Side-chain recognition between an antibody Fv and inositol monophosphatase

The target is inositol monophosphatase from Pseudomonadota, possibly a single domain of it: MSTTGSQPSQSSEPTQLLHLVFGGELTSLEGITFRDLSKLDIVGIFPDYASAAMAWKAKAQQTVDSALTRYFIVHLHKLLQP

The starting binder is an antibody Fv: VH: DVQLQESGPSLVKPSQTLSLTCSVTGDSIKSQNWSWIRKFPGNRLEYMGYVSSKGKAKYNPSLKSRISITRDTSKNQYYLDLNSVTTEDTATYYCANFFLDYWGQGTLVTVSA VL: DIVLTQSPATLSVTPGNSVSLSCRASQSVGRFLHWYQQKSHESPRLLIKFASELESGIPSRFSGSGSGTDFTLSINSVETEDFGMYFCQQDLGNLYTFGGGTKLEIK

Predicted starting complex, target first:
């Protein structure tokens, strides 16, 4: 009786963990209500957290002087269903 | 490889201005945002404010008009000035990037007569 | 002003045991909550970003969870090098705030 189910070739295959980065101007920092949905900045969908985080950092830094502009990383791969 | 180093006096008298310099090596400060943080005795951290890539600054309201954060891109340095200090301003002062993933070593500034 | 409340203030643990540290925000910060370690005579070191993303070079025994207002830092099988101060920090606002800290000390 085998109780070990190891996957012998799994460790070398790339895995896409899609992340969405987007942002816009909020009405306040006490919630996630955007002032104008037509002006949302859809930065992109990235294949891993590291590339999403780099895109997020660039946007957060560029928009720091806009007090109500915020960017978000969404773990899109956790939400997708075939 | 980004490195930050604080410099300035370790002792400042009450009512004077505390002035610190952060020297940045390994990257240009011109296109980035830069922070000052302090740690009080008793291990409380306080974010003091930042200067942006456009040269604008924003400050913790608790410091009101006592604080100024400026930069000199030709020297790759940015600065903290804190006016009218009291003994309650005794702390270890850190410079850091905007995302707080790069920190200087910190410099202890004591305010006493 | 976003207040972060950390508990407990001090946590005594025998090396090898696991611990959890709490950070509670006065309003939702989404996932804009980060964890730092600070040992004596050192600068703060980033451990966890965005509530749960382990920073490069940080041992896998560290993990973070939570979103909104309630966050947890967990350390599986505490090692002697882990003792020190732990702070949470929020960056939803551009004027960041820190929690009051939890001191992790040897029991």
């Amino acid at each position: 009786m085998s109780t070990t189910g190891s996957q012998p070739s799994q460790s070398s295959e790339p895995t896409q963990l899609l992340h969405l980065v987007f942002g816009g101007e909020l009405t306040s920092l006490e919630g996630i209500t955007f002032r104008d949905l037509s002006k949302l900045d859809i930065v992109g969908i990235f294949p891993d957290y590291a590339s999403a985080a780099m895109a997020w950092k660039a946007k957060a830094q560029q928009t720091v002087d806009s007090a109500l502009t915020r960017y978000f990383i969404v773990h899109l791969h956790k939400l997708l269903q075939p | 490889d980004v490195q930050l180093q604080e410099s300035g006096p370790s002792l400042v008298k009450p009512s004077q201005t505390l002035s610190l310099t952060c020297s940045v090596t390994g990257d240009s400060i011109k296109s980035q945002n830069w922070s000052w943080i302090r740690k009080f005795p008793g291990n409380r951290l306080e974010y003091m404010g930042y200067v942006s890539s456009k040269g604008k600054a924003k400050y913790n309201p608790s410091l009101k008009s006592r604080i100024s954060i400026t930069r000199d891109t030709s020297k790759n340095q940015y600065y903290l000035d804190l006016n009218s200090v009291t003994t309650e301003d005794t702390a270890t002062y850190y410079c850091a990037n905007f995302f707080l993933d790069y920190w200087g070593q910190g410099t202890l500034v004591t305010v006493s007569a | 002003d976003i207040v972060l409340t950390q508990s407990p203030a001090t946590l005594s643990v025998t090396p090898g045991n696991s611990v959890s540290l709490s950070c509670r925000a006065s309003q939702s910060v989404g996932r804009f909550l980060h964890w730092y370690q600070q040992k004596s005579h050192e600068s703060p070191r980033l451990l966890i970003k965005f509530a749960s993303e382990l920073e490069s070079g940080i041992p896998s025994r560290f993990s973070g969870s939570g979103s909104g207002t309630d966050f947890t830092l967990s350390i599986n099988s505490v090692e002697t090098e882990d003792f020190g101060m732990y702070f949470c920090q929020q960056d939803l606002g551009n004027l960041y705030t820190f929690g009051g800290g939890t001191k992790l000390e040897i029991k």

Binder residues are labelled HC for the heavy chain or LC for the light chain, and unlabelled residues belong to the target. Numbering runs sequentially along each chain shown.

The site spans a helix bearing Trp56, Lys57, Ala60 and Gln61, the following loop with Val64 and Asp65, and a strand carrying Arg70 and Phe72. HC Phe99 lies along the helix, HC Asp101 forms a salt bridge with Lys57, and HC Gln32 and HC Asn33 meet Gln61. Around Val64 gather HC Asn33, HC Tyr50, HC Phe98 and LC Asn94. The light chain also covers Leu29 and the rings of Tyr49, Trp56 and Phe72.

All structures and effects described here come from a predictive model, and real binding may differ. Each candidate is made from the current lead, initially the starting Fv, and judged against it.

1. HC S31R + HC N33L + LC F32L + LC D91E gives a large predicted loss. In CDR-H1, HC Asn33 hydrogen-bonds to the Gln61 backbone through an amide that leucine lacks. In CDR-L1, LC Phe32 gives up the ring that rests against Trp56 and Phe72. The other replaced residues only graze the target. Either missing group could matter, but the candidate cannot be placed reliably, and the swaps are dropped.

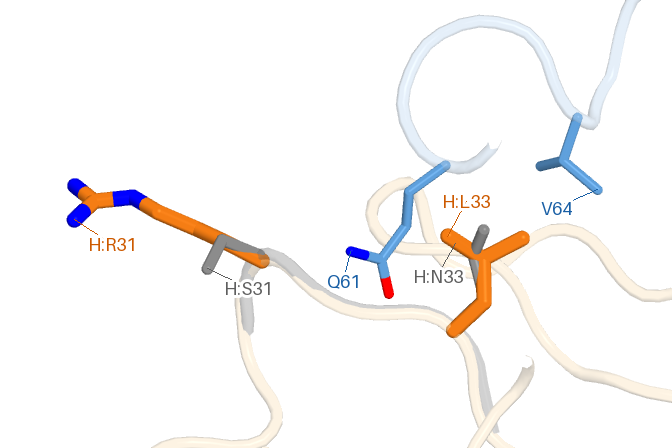
HC N33L and HC S31R are laid onto the earlier pose near Gln61 and Val64, with old side chains gray, new ones orange and target residues blue. The close-ups each come from a single predicted structure, whose polar contacts are dashed; some don't hold up in repeat predictions, and the text doesn't count them.

2. HC S52G + LC D91Q is computed to be strongly unfavorable. Glycine removes the CDR-H2 hydroxyl that bonds to Asp65 and may loosen the loop. Glutamine removes a charge from CDR-L3, where LC Asp91 only brushes Trp56. No dependable complex emerges to show which change matters more.

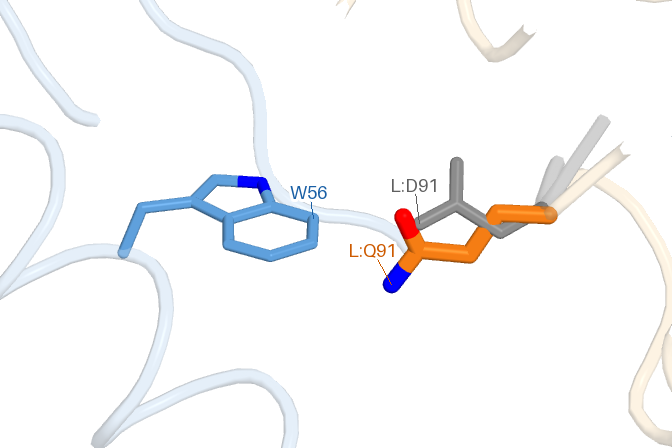
LC D91Q is shown beside Trp56.

3. HC N33H + HC Y50W + LC E53W + LC N94W brings a large predicted loss. HC Asn33, HC Tyr50 and LC Asn94 all touch Val64 while hydrogen-bonding to the target backbone, and LC Glu53 lies against Tyr49. Larger rings may crowd Val64 and displace those bonds, although the new binding geometry is too uncertain to confirm this.

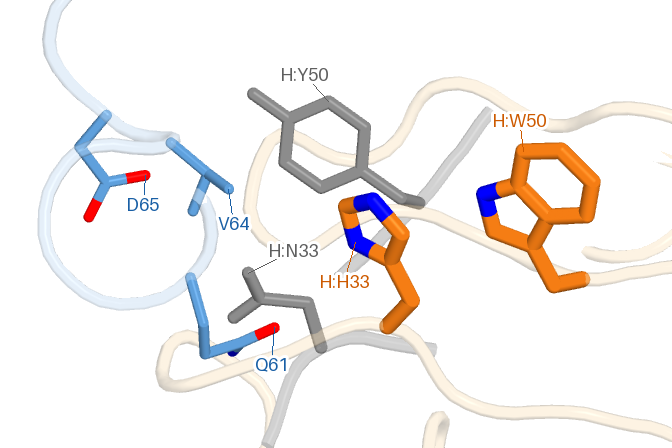
HC N33H and HC Y50W appear with Gln61, Val64 and Asp65.

4. For LC F50Y + LC E53Y, the predicted loss is severe. These CDR-L2 positions face aromatic residues: LC Phe50 contacts Tyr49 and Trp56, and LC Glu53 contacts Tyr49. Tyrosines might seem a natural match, yet the model finds no convincing placement. The added hydroxyl, the extra bulk or the lost charge could each contribute.

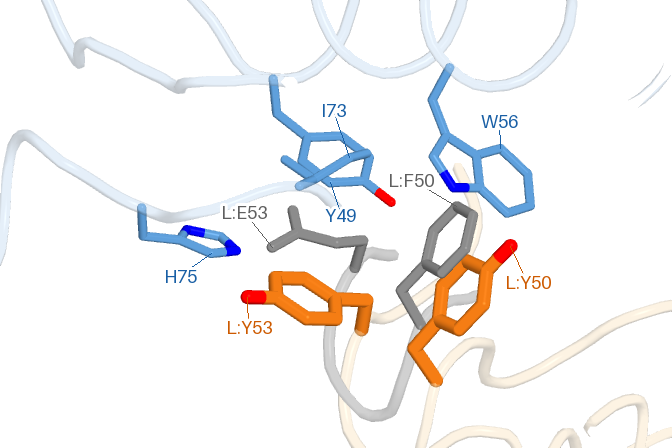
LC F50Y and LC E53Y are drawn with Tyr49, Trp56, Ile73 and His75.

5. HC Q32H + LC G93D produces a large predicted gain and becomes the current lead. Histidine keeps the contact that glutamine makes with Gln61. In CDR-L3, aspartate rests against Leu29, whereas glycine only skims Leu29 and Arg70. Replacing glycine adds surface and may steady the loop, but neither swap is tested alone. Both are carried forward.

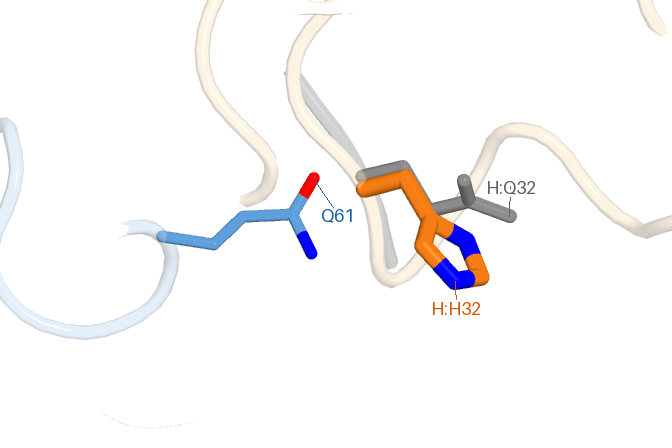
HC Q32H is shown beside Gln61.

6. HC Y50D + HC S52N is computed to be highly unfavorable. In the current lead, HC Tyr50 covers Val64 and HC Ser52 bonds to Asp65. Aspartate would offer the valine little nonpolar surface and bring negative charge toward an acidic residue. This remains an inference, since the candidate has no trustworthy bound structure.

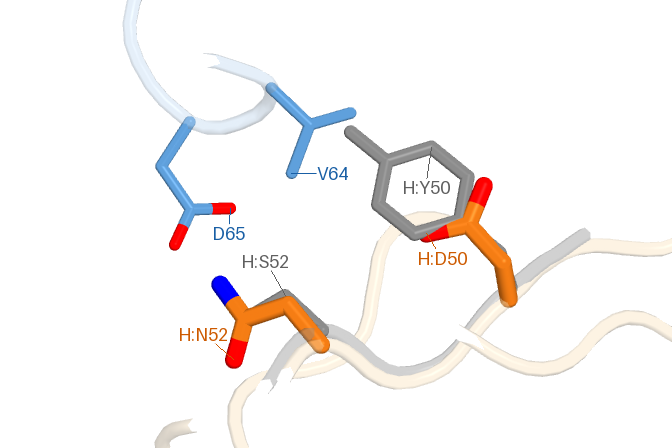
HC Y50D and HC S52N are laid onto the earlier pose near Val64 and Asp65.

7. LC Q27H + LC L92Y results in a large predicted loss. Tyrosine keeps leucine's Leu29 contact and backbone bond to Arg70, adds packing against Arg70 and Phe72, and bonds to the Gly31 backbone. LC Phe50 also picks up Tyr49. However, LC His27 trades glutamine's bond to the Leu29 backbone for contact with Glu30, and HC His32 leaves Gln61. The added contacts apparently do not repay the costs of this pair.

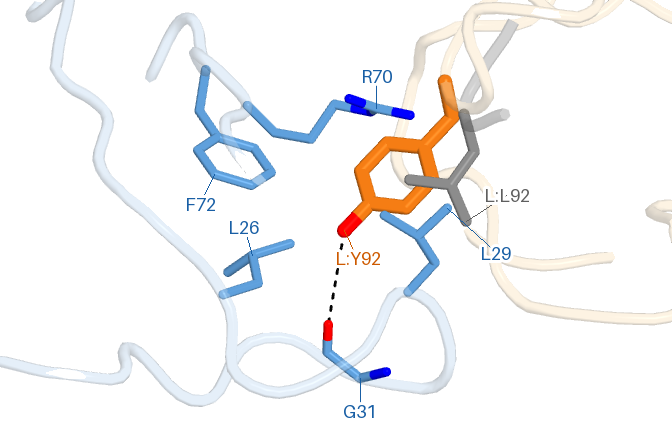
LC L92Y appears among Leu26, Leu29, Gly31, Arg70 and Phe72.

8. With LC F32T + LC E53V comes a steep predicted loss. LC Phe32 lies against Phe72, while LC Glu53 touches Tyr49 and, in the current lead, hydrogen-bonds to His75. The replacements are short and branched, and valine cannot make that bond. They plausibly leave this surface poorly covered, though their positions cannot be modelled with confidence.

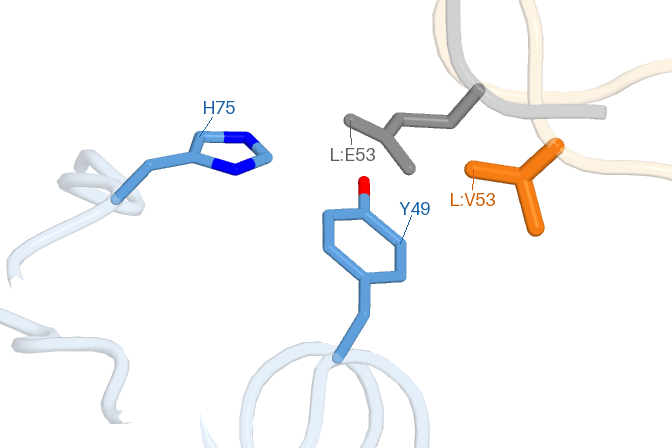
LC E53V is drawn with Tyr49 and His75.

9. HC Y50M alone is computed to be strongly unfavorable. The tyrosine beside Val64 gives way to a flexible nonpolar chain, and the Fv no longer settles into a reliable orientation. Hydrophobicity therefore seems insufficient here. The flat, rigid ring may shape the wall around Val64 or support neighboring loops.

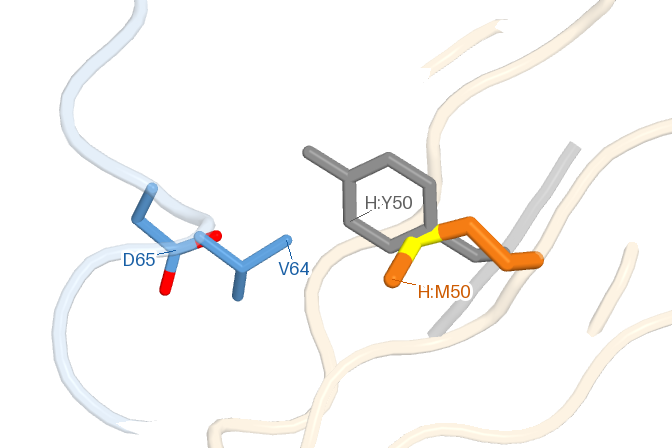
HC Y50M is shown near Val64 and Asp65.

10. HC Y50L + HC K54N leads to a large predicted loss. Leucine scarcely reaches Val64, and asparagine loses lysine's faint contact with Gln62 and Asp65. The Fv shifts, so that HC Lys58 bonds to the Val64 backbone, HC Phe98 meets Gln61 and LC Ser28 meets Glu30. In exchange, HC Ser52 and HC Lys56 release Asp65, and HC His32 releases Gln61. The shift fits a positioning role for HC Tyr50, although both swaps may contribute.

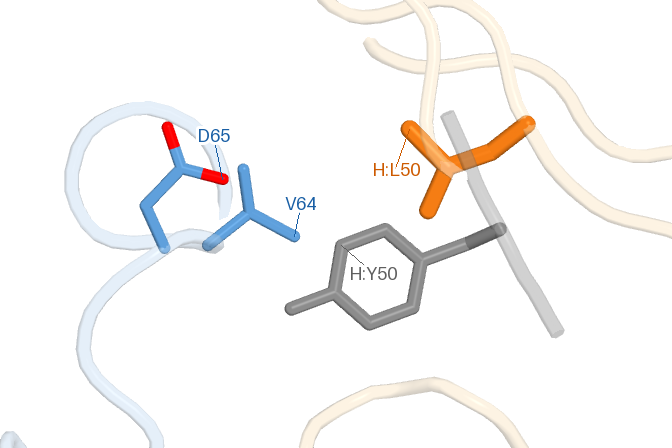
HC Y50L is shown near Val64 and Asp65.

11. HC H32K + HC F98W + LC E53T + LC L92F is computed to be very unfavorable. Lysine retains the Gln61 contact, and tryptophan in CDR-H3 adds Ala60 to the existing Val64 contact. The visible losses lie in the light chain. Threonine keeps Tyr49 but drops the His75 bond, while LC Phe92 only grazes Arg70, without leucine's Leu29 packing or backbone bond. These losses may outweigh the extra helix contact.

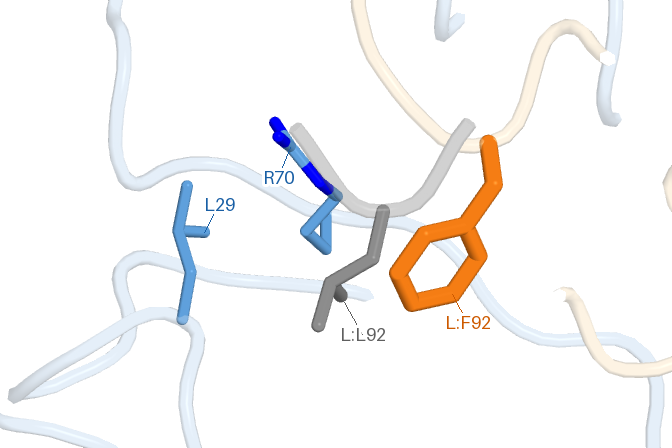
LC L92F appears with Leu29 and Arg70.

12. For HC H32K + HC F98W + LC E53K + LC N94R, the model predicts a large loss. Gln61 stays in contact, and tryptophan spreads across Ala60, Gln61 and Val64. LC Arg94 extends asparagine's backbone bonding from Val64 to Thr63 and Thr69, but puts positive charge close to Arg70. LC Lys53 touches Tyr49 without bonding to His75. That missing bond and both heavy-chain swaps are shared with candidate 11, so the cause remains unresolved.

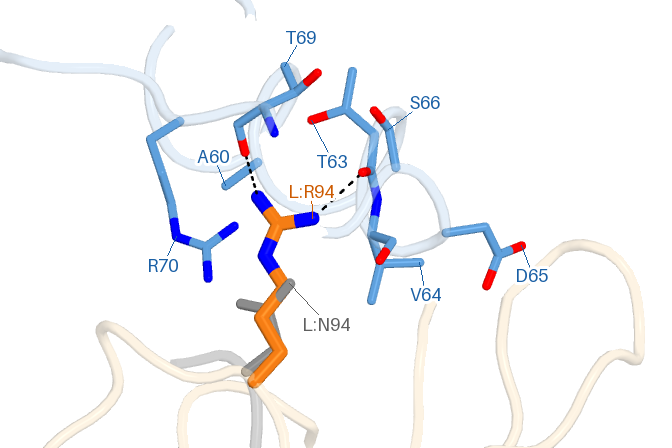
LC N94R is drawn with target residues including Thr63, Val64, Thr69 and Arg70.

13. LC G30I + LC D91G + LC L92F + LC N94K is computed to be favorable, and all four swaps enter the current lead. Isoleucine reaches Ile32 and Phe72 from a previously idle position. LC Phe92 keeps the Leu29 contact and Arg70 backbone bond while adding packing against Leu26 and Arg70. LC Lys94 bonds to the backbone of Thr63, Ser66 and Thr69 as well as Val64, and these carbonyls may offset its repulsion from Arg70. HC Asn33 exchanges part of its Gln61 contact for Val64.

LC Gly91 gives up only a glancing contact with Trp56. It might help LC Phe92 fit better than in candidate 11, but no swap can be credited individually.

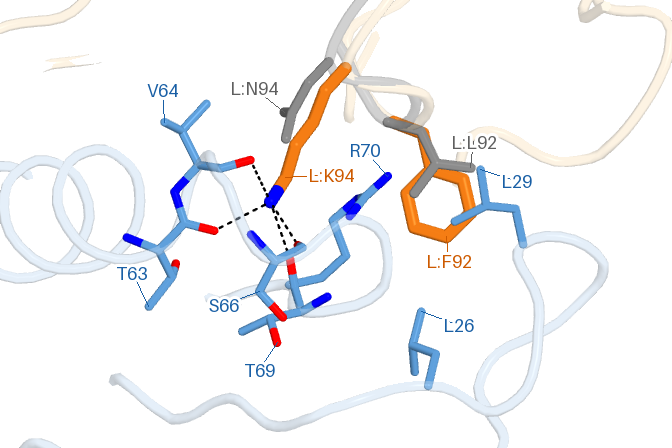
LC N94K and LC L92F appear with Leu26, Leu29, Thr63, Val64, Ser66, Thr69 and Arg70.

14. LC F50Y gives a predicted loss. Both rings lie against Trp56, so the contacts do not explain the difference. The added hydroxyl may be partly buried without a bonding partner, a cost that could also contribute in candidate 4. Phenylalanine stays.

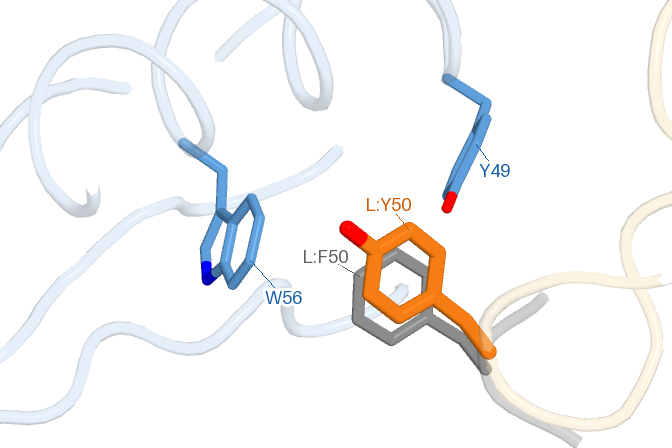
LC F50Y is shown with Tyr49 and Trp56.

15. LC R31N gives a predicted gain and joins the current lead. Neither arginine nor asparagine holds a persistent target contact from this CDR-L1 position, so the effect appears indirect. A change in loop conformation or local charge is possible, but the contacts supply no explanation.

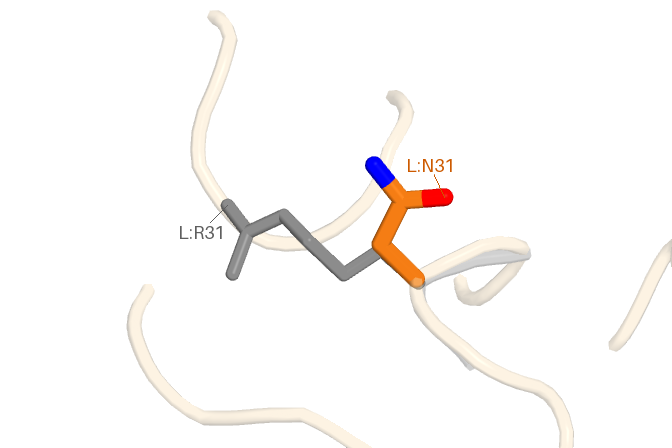
LC R31N is shown with no target residue near enough to draw.

16. HC S31A is computed to be about neutral. Serine and alanine both hydrogen-bond to Gln61 through their own backbone, which probably explains why the hydroxyl is dispensable. The current lead keeps serine.

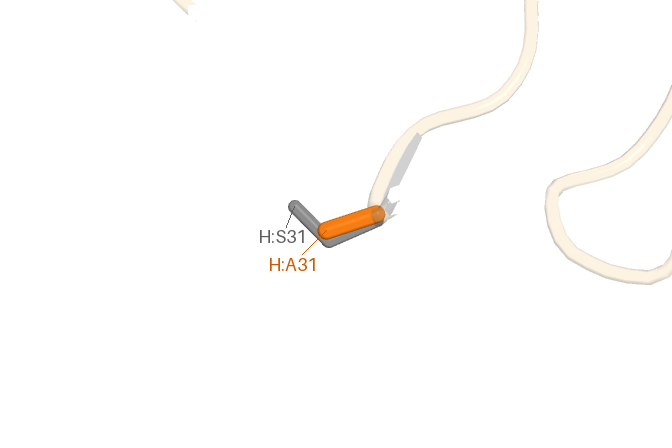
HC S31A is shown with no target residue near enough to draw.

17. LC Q27K + LC F32I + LC E53N + LC F92P incurs a large predicted loss. Lysine exchanges the Leu29 backbone bond for a salt bridge with Glu30. Isoleucine still touches Phe72, and asparagine preserves the Tyr49 and His75 interactions. Proline retains the backbone bond to Arg70 but loses packing against Leu26, Leu29 and Arg70, and LC Asp93 also leaves Leu29. Uncovering this nonpolar patch is a plausible cause, despite added light-chain contacts with Tyr49, Phe72 and Ile73.

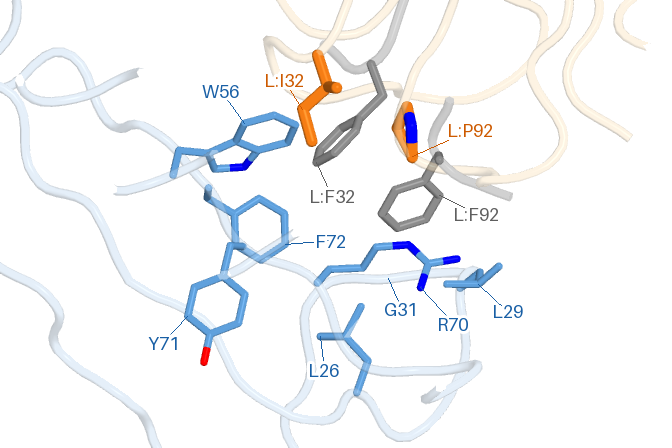
LC F92P and LC F32I are drawn with target residues including Leu26, Leu29, Trp56, Arg70 and Phe72.

18. HC F99E leaves the prediction essentially unchanged. Phenylalanine in CDR-H3 spans Trp56, Lys57, Ala60 and Gln61, whereas glutamate touches only Lys57. HC Ser31 and HC His32 lose Gln61, while LC Phe50 gains Tyr49 and Ile73. Those gains, or attraction to the lysine, may compensate, although no new salt bridge appears. The swap is not kept.

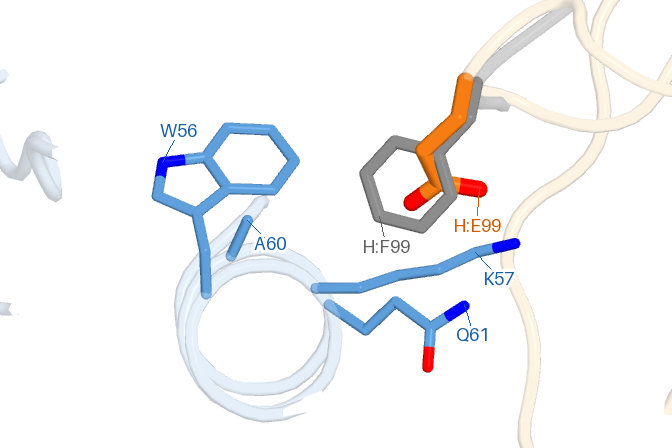
HC F99E appears with Trp56, Lys57, Ala60 and Gln61.

The best design overall is candidate 15, a large predicted gain over the start with a confidently modelled interface. It carries HC Q32H + LC G30I + LC R31N + LC D91G + LC L92F + LC G93D + LC N94K.

Its sequence is: VH: DVQLQESGPSLVKPSQTLSLTCSVTGDSIKSHNWSWIRKFPGNRLEYMGYVSSKGKAKYNPSLKSRISITRDTSKNQYYLDLNSVTTEDTATYYCANFFLDYWGQGTLVTVSA VL: DIVLTQSPATLSVTPGNSVSLSCRASQSVINFLHWYQQKSHESPRLLIKFASELESGIPSRFSGSGSGTDFTLSINSVETEDFGMYFCQQGFDKLYTFGGGTKLEIK

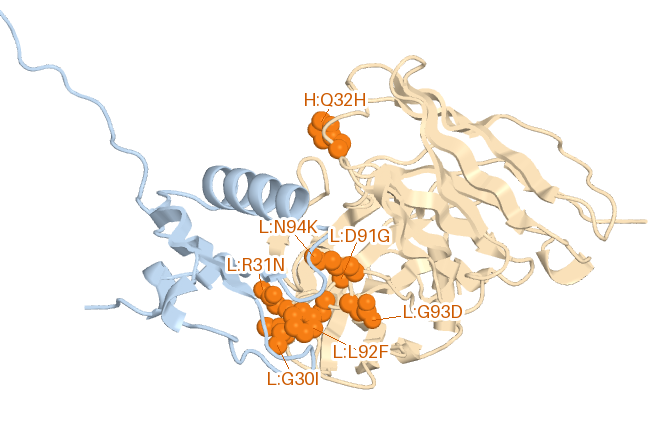
The final complex shows the target in pale blue and the binder in pale orange, with side chains that differ from the start as orange spheres.

The predictions favor a binder that surrounds Val64 with rings and supplies hydrogen bonds to the nearby backbone. HC Tyr50 has the clearest support, since every candidate replacing it fares much worse, including a single swap. The best design accompanies it with HC Phe98 and the long donor side chain of LC Lys94. Polar residues hold the edges: HC Ser52 at Asp65, HC His32 and HC Asn33 at Gln61, and HC Asp101 at Lys57.

On the light-chain side, the favored combination covers nonpolar surface, with LC Ile30 at Ile32, LC Phe32 at Phe72, LC Phe50 at Trp56, and LC Phe92 and LC Asp93 at Leu29. The fit of LC Phe92 appears to depend on the accompanying swaps. LC Gln27 and LC Glu53 provide hydrogen bonds to the Leu29 backbone and His75, and asparagine is preferred over arginine at LC position 31. HC position 31 tolerates alanine, and HC position 99 tolerates glutamate.

The predictions argue against removing the HC Tyr50 ring or adding a hydroxyl to LC Phe50. Less certainly, because the swaps come in groups, they also discourage crowding Val64 with tryptophan, uncovering Leu29, and giving up the bonds to Asp65 or His75.